Review of a nanobody designed against ribosomal protein uS9

The target is uS9, a protein of the small ribosomal subunit, with this sequence: MKKNNYDYNATGRRKSSSSRVFIKKGNGNISINKKNIDIFFSRKIYCSMITKPLELIKMNNKLDLYITVKGGGTSGQAGAIRHGITRVLIKYDNLFRKDLKKAGFITRDDRKVERKKVGLKKARRSPQFSKR

The site is a largely helical patch with adjoining loops, and the binder is a 119-residue nanobody that starts as: QLQLVESGGGLVQAGGSLRLSCTASGRAYYMGWFRQGPGKEREFVALISLASERTYYADSVKGRFTISRDNAKNTLYLQMNSLKSEDTAVYYCAAATYNTPDLDDFAYWGKGTRVTVSS

Structure prediction before any mutation:
Amino acid sequence: MKKNNYDYNATGRRKSSSSRVFIKKGNGNISINKKNIDIFFSRKIYCSMITKPLELIKMNNKLDLYITVKGGGTSGQAGAIRHGITRVLIKYDNLFRKDLKKAGFITRDDRKVERKKVGLKKARRSPQFSKR
Amino acid sequence: QLQLVESGGGLVQAGGSLRLSCTASGRAYYMGWFRQGPGKEREFVALISLASERTYYADSVKGRFTISRDNAKNTLYLQMNSLKSEDTAVYYCAAATYNTPDLDDFAYWGKGTRVTVSS
Repeated sequence: MKKNNYDYNATGRRKSSSSRVFIKKGNGNISINKKNIDIFFSRKIYCSMITKPLELIKMNNKLDLYITVKGGGTSGQAGAIRHGITRVLIKYDNLFRKDLKKAGFITRDDRKVERKKVGLKKARRSPQFSKR
Repeated sequence: QLQLVESGGGLVQAGGSLRLSCTASGRAYYMGWFRQGPGKEREFVALISLASERTYYADSVKGRFTISRDNAKNTLYLQMNSLKSEDTAVYYCAAATYNTPDLDDFAYWGKGTRVTVSS
């Protein structure tokens, strides 16, 4: 039910962990495997790690997230979730890509795609917006 | 088809202010302003994402121009302060209807509104 009402989704991966992240406009509710984020991760450092991409672009109170994660341990699962959040944010708004890349949340595979676009049409895409 | 209608252009003294408006006939994902000065190529001025409300500006107008939107009226604004003679141009409203990765290649354009800044 909740998953069907979400507009955007992406997968994330870290080591043997994988995540599916769904987002919609909302007020900052985050569910992981049907539990509140604070219940799913007992250690606050993982909650903080996961929410950093949302806080960076100031969307942490504007989106509701529905997340499933499997495989690996707690650290790998937190990494997979953060990676999935990063990818879904780019699907939500391509303007976030620059900030997320600068902060190091975009993986080498995501950077490879971004580098290819910049190399082909650097003057068209990057320089226009970097002048502001 | 998305239609864009600009208004608010005119003659203004250097140092003055002007507000441009653009009314859209339908929903957009990105809206922005471009301009073309005499003998120059069209250049980017400002952009707003309607999904995230994030804004972007050309360096030449940063701090002087403000882009905003009234969602209820489906209208985009460009507040232009501290105008200079080099701001003289035809200003175009432009839009994309999806999260395009190509933010300088919009599919929908208005006819433009002329702004002349006299010294």

Residues are numbered sequentially along each chain, not by an antibody scheme. All structures and outcomes here are computed predictions about the interface, not measurements.

At the start, binder Tyr30, Ser49 and Ser52 hydrogen-bond to target Asp93, while binder Tyr30, Leu47, Tyr56 and Leu103 surround target Leu95. Binder Asn99 bonds to the target backbone, and binder Arg54 forms a salt bridge with target Asp99.

Once Tyr29Asp and Asp104Ser are made, the predicted interaction with the target is undermined. Binder Tyr29, in CDR1, hydrogen-bonds to target Tyr8 and the backbone of target Tyr92, whereas Asp104, in CDR3, has no stable contact. The mutant cannot be placed reliably. Losing the tyrosine's reach is a plausible cause, though the substitutions are not separated. The starting design remains the parent sequence.

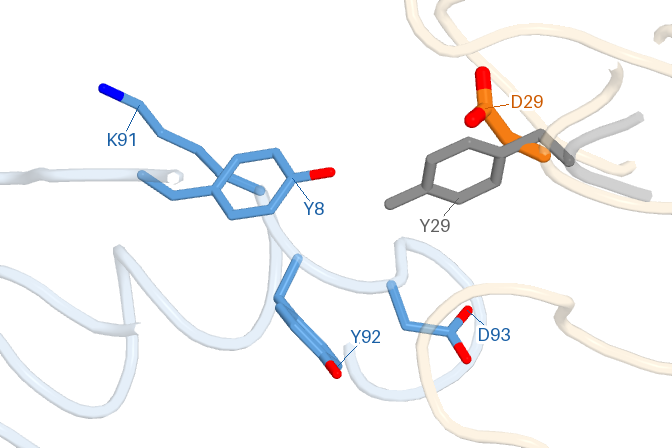
Tyr29Asp, with the old side chain in gray, the new one in orange, and target residues including Tyr8 and Tyr92 in blue. Here and below, any dashes link polar atoms that lie close in one sampled model; some don't hold up in repeat predictions, and the text doesn't count them.

The mutant with Ala51Ile and Pro101Phe shows better predicted binding and becomes the parent sequence. In CDR2, Ile51 keeps alanine's backbone hydrogen bond and packing with target Tyr92. In CDR3, proline only grazes target Asn94, but phenylalanine lies against Asn94 and Arg97. The binder shifts, and its Asn99 replaces its Tyr29 in bonding to the target Tyr92 backbone. The larger side chains probably bury more surface, but neither can take sole credit.

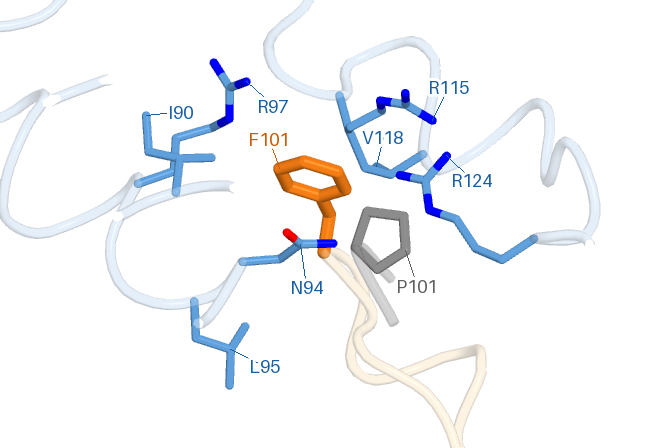
Pro101Phe near target Asn94, Leu95 and Arg97, with the old binder overlaid on the new pose.

Asp104Trp is, by prediction, a probable impairment, and is dropped. Neither side chain holds a steady contact with the target. The binder moves, however, and its Phe101 leaves target Asn94 and Arg97 for Leu95, suggesting that the bulky indole does its harm indirectly.

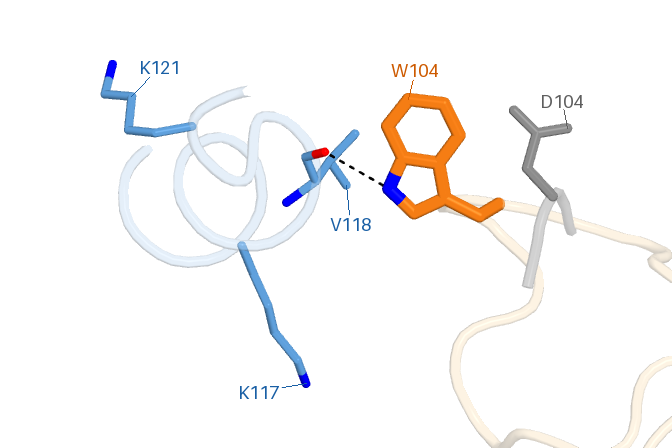
Asp104Trp with target Lys117, Val118 and Lys121.

Tyr30Ala with Ser52Leu greatly weakens modelled binding, so the parent sequence stands. Both original residues hydrogen-bond to target Asp93; the tyrosine also rests on target Leu95, and the serine on target Met59 and Phe96. The mutant has no dependable pose. Neither replacement offers a hydroxyl, which could leave the carboxylate covered but short of partners.

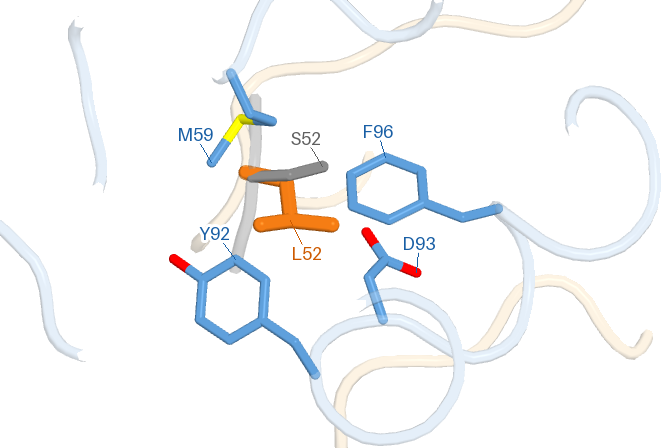
Ser52Leu near target Met59, Asp93 and Phe96, with the mutant overlaid on the earlier pose.

As a variant of the parent sequence, Asn99Gln is predicted to be about as effective a binder, and is not kept. Binder Asn99, in CDR3, bonds to the backbone of target Lys91, Tyr92 and Asn94, which the longer glutamine only brushes. In the shifted pose, binder Tyr56 gains a hydrogen bond to target Asp99 and the binder Phe101 backbone bonds to target Asn94, perhaps offsetting the loss.

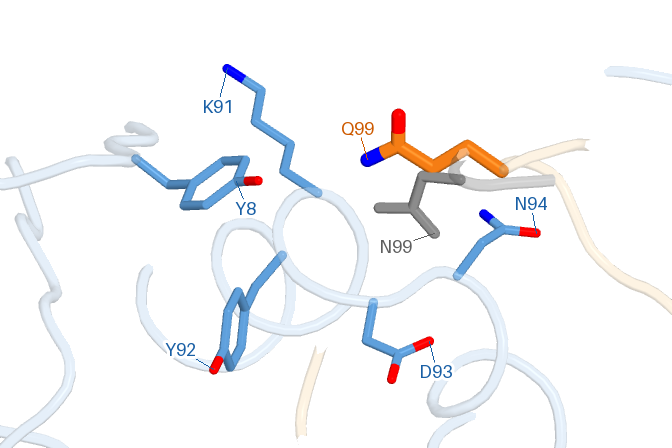
Asn99Gln with target Lys91, Tyr92 and Asn94.

Once Tyr98Asp and Leu103Val are made in CDR3, the computed interaction is roughly preserved, and the parent sequence is retained. Binder Tyr98 has no stable contact, and aspartate only skims target Lys116. Valine, like leucine, sits against target Leu95. As the pose shifts, binder Tyr56 bonds to target Asp99, while binder Asn99 and Phe101 lose contacts with target Asn94. These changes may cancel.

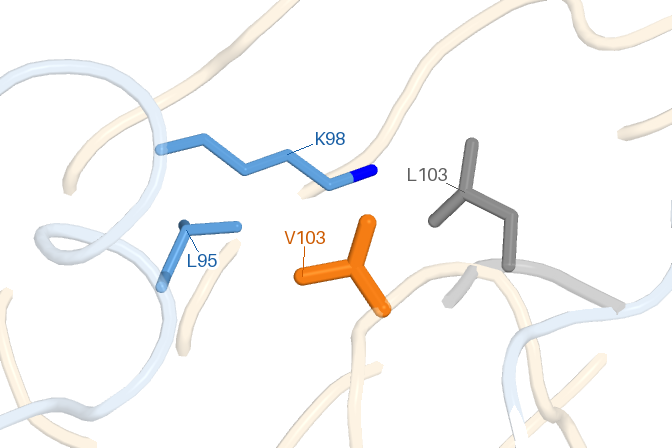
Leu103Val near target Leu95 and Lys98, with the old binder overlaid on the new pose.

The Thr100Ile mutant shows better predicted binding and is carried forward. Threonine at this CDR3 position makes only glancing contact with target Asn94 and Leu95, whereas isoleucine packs against Leu95. It keeps threonine's branched shape but trades the hydroxyl for hydrocarbon, which likely suits the neighbouring leucine better.

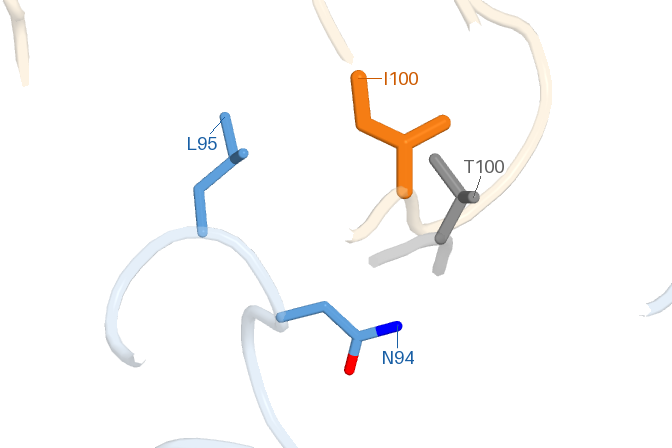
Thr100Ile with target Asn94 and Leu95.

Arg54Met with Leu103Val is a probable improvement in modelled binding, and both enter the parent sequence. Binder Arg54, in CDR2, lies against target Ile57 and Phe96 and pairs with Asp99. Methionine gives up that salt bridge and rests on target Lys58 and Phe96. Binder Leu103 has no steady contact by now, and valine lightly touches target Leu95. A flexible nonpolar chain may fit well between the phenyl ring and the lysine's hydrocarbon stem, but the gain belongs to the pair.

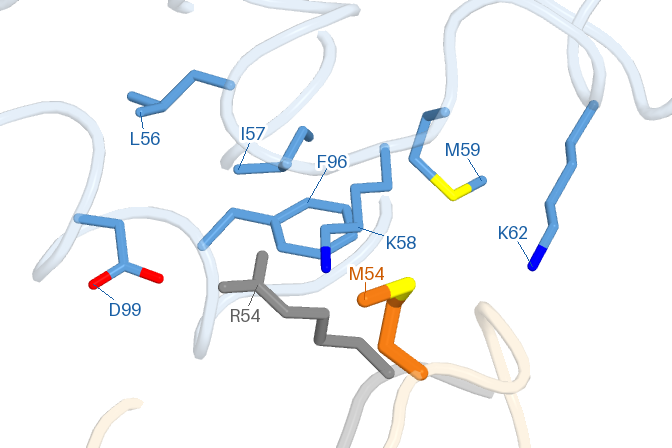
Arg54Met with target Ile57, Lys58, Phe96 and Asp99.

Tyr56Phe weakens predicted binding and is not adopted. The tyrosine, at the edge of CDR2, only grazes target Leu95, Phe96 and Asp99, while phenylalanine packs against Leu95 and Phe96. Binder Ser52 also gains contact with target Tyr92, and binder Glu53 a salt bridge with target Lys25. These added contacts do not explain the decline.

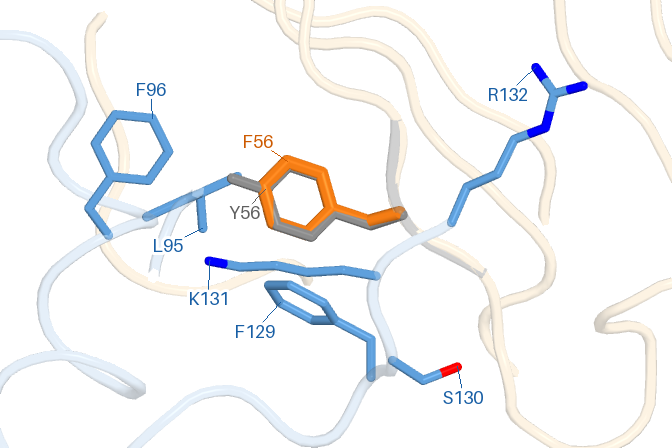
Tyr56Phe near target Leu95 and Phe96, with the old binder overlaid on the new pose.

As a variant of the parent sequence, Tyr30Val with Phe101Leu is predicted to be a far weaker binder, and is discarded. Valine still meets target Leu95 but cannot hydrogen-bond to Asp93, and leucine keeps target Asn94 but loses Arg97. The pose shifts, separating binder Met54 from target Lys58 and breaking a backbone hydrogen bond between binder Ile100 and target Leu95. Either smaller side chain could be responsible.

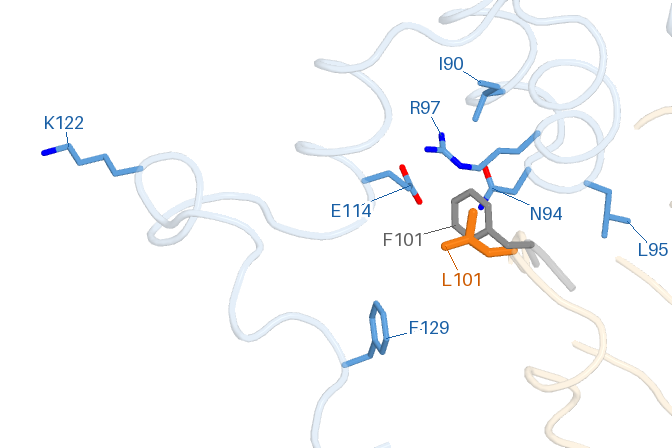
Phe101Leu with target Asn94, Leu95 and Arg97.

Once Ser49Arg is made, the modelled interaction is severely undermined, so serine stays. Binder Ser49, at the start of CDR2, hydrogen-bonds to target Asp93, and with arginine no reliable pose emerges. Although its charge complements aspartate, arginine is probably too large for the space the small hydroxyl occupies.

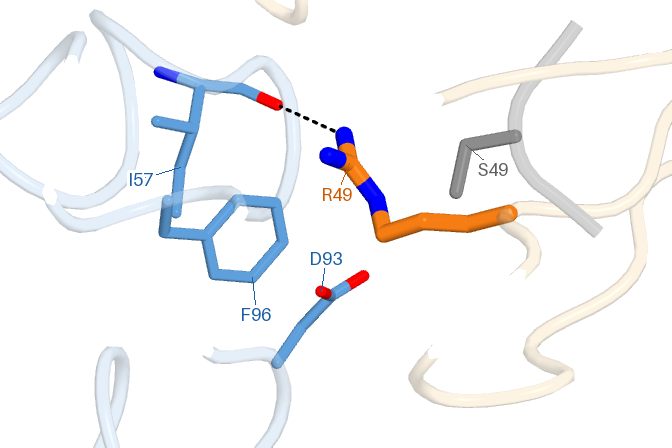
Ser49Arg with target Ile57, Asp93 and Phe96.

The Asn99Gln mutant, now made in the current parent sequence, shows essentially unchanged predicted binding, and asparagine is retained. Glutamine keeps hydrogen bonds to the backbone of target Tyr92 and Asn94, but loses contacts including the bond to target Lys91. The position appears to tolerate either amide.

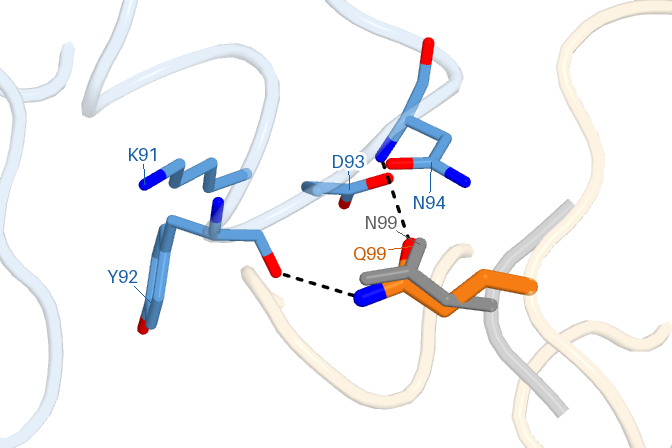
Asn99Gln with target Lys91, Tyr92, Asp93 and Asn94.

Ser49Thr with Phe101Glu is a probable large impairment of computed binding, and neither is kept. In the parent sequence, the serine bonds to target Asp93 and the ring covers target Asn94 and Arg97; the mutant cannot be positioned with confidence. Threonine's extra methyl may crowd the aspartate, or glutamate may be a poor substitute for aromatic packing despite the nearby arginine.

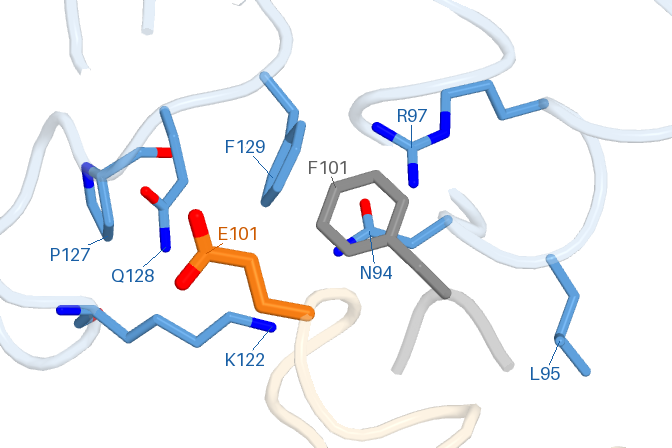
Phe101Glu near target Asn94 and Arg97, with the mutant overlaid on the earlier pose.

Ile51Asn with Phe101Asp sharply weakens predicted binding, leaving the parent sequence in place. Binder Ile51 packs against target Tyr92 and Asp93, and Phe101 against target Asn94 and Arg97. With short polar residues at both positions, no trustworthy pose is found. Loss of nonpolar surface at either could be the cause.

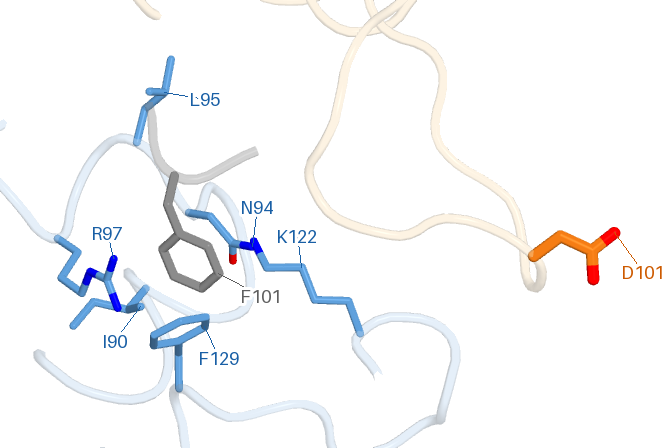
Phe101Asp near target Asn94 and Arg97, with the mutant overlaid on the earlier pose.

As a variant of the parent sequence, Ile51Leu with Phe101Met is expected to be a much weaker binder, and is set aside. Leucine keeps the backbone bond to target Tyr92 and contact with Asp93 but no longer packs against Tyr92. Methionine meets target Asn94 but not Arg97. The shifted pose also costs binder Met54 its contact with target Lys58, and binder Ile100 its backbone bond to target Leu95. Hydrophobicity alone seems insufficient, and shape probably matters at one or both positions.

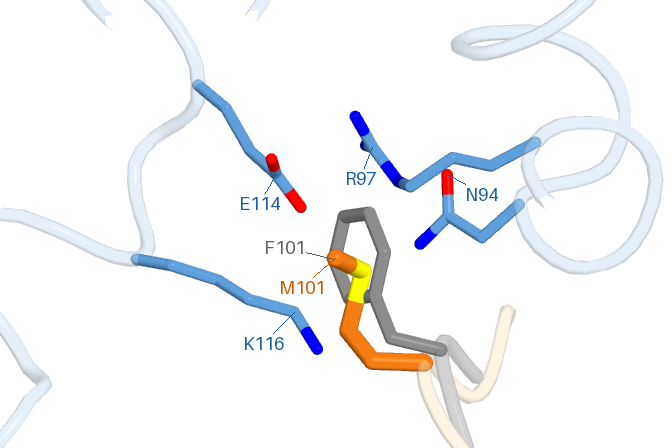
Phe101Met near target Asn94 and Arg97, with the old binder overlaid on the new pose.

The best design carries Ala51Ile, Arg54Met, Thr100Ile, Pro101Phe and Leu103Val. It is predicted to bind far better than the start, with moderate confidence in the modelled interface. Its sequence is: QLQLVESGGGLVQAGGSLRLSCTASGRAYYMGWFRQGPGKEREFVALISLISEMTYYADSVKGRFTISRDNAKNTLYLQMNSLKSEDTAVYYCAAATYNIFDVDDFAYWGKGTRVTVSS

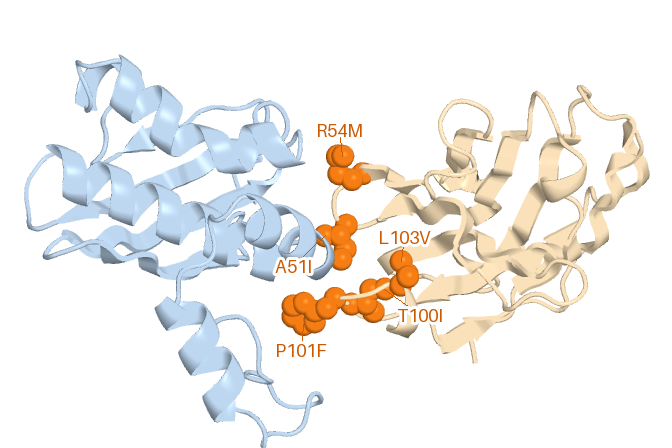
The whole final complex, with the target pale blue, the binder pale orange, and side chains that differ from the start as orange spheres.

The predictions favor a binder that meets target Asp93 with hydroxyls, from Tyr30, Ser49 and Ser52, and surrounds them with well-fitted nonpolar side chains. Binder Ile51 covers target Tyr92, binder Leu47 and Ile100 cover target Leu95, binder Met54 covers target Lys58 and Phe96, and the ring of binder Phe101 spans target Asn94 and Arg97. Of the gains, only Thr100Ile is shown on its own. Binder position 99 faces the target backbone and accepts either asparagine or glutamine.

In the binder, the predictions disfavor arginine at 49, phenylalanine at 56 and tryptophan at 104. Every mutant that replaces Tyr30, Ser52, Ile51 or Phe101 also fares far worse, though always with a second substitution present, so these residues are best kept until they are tested singly.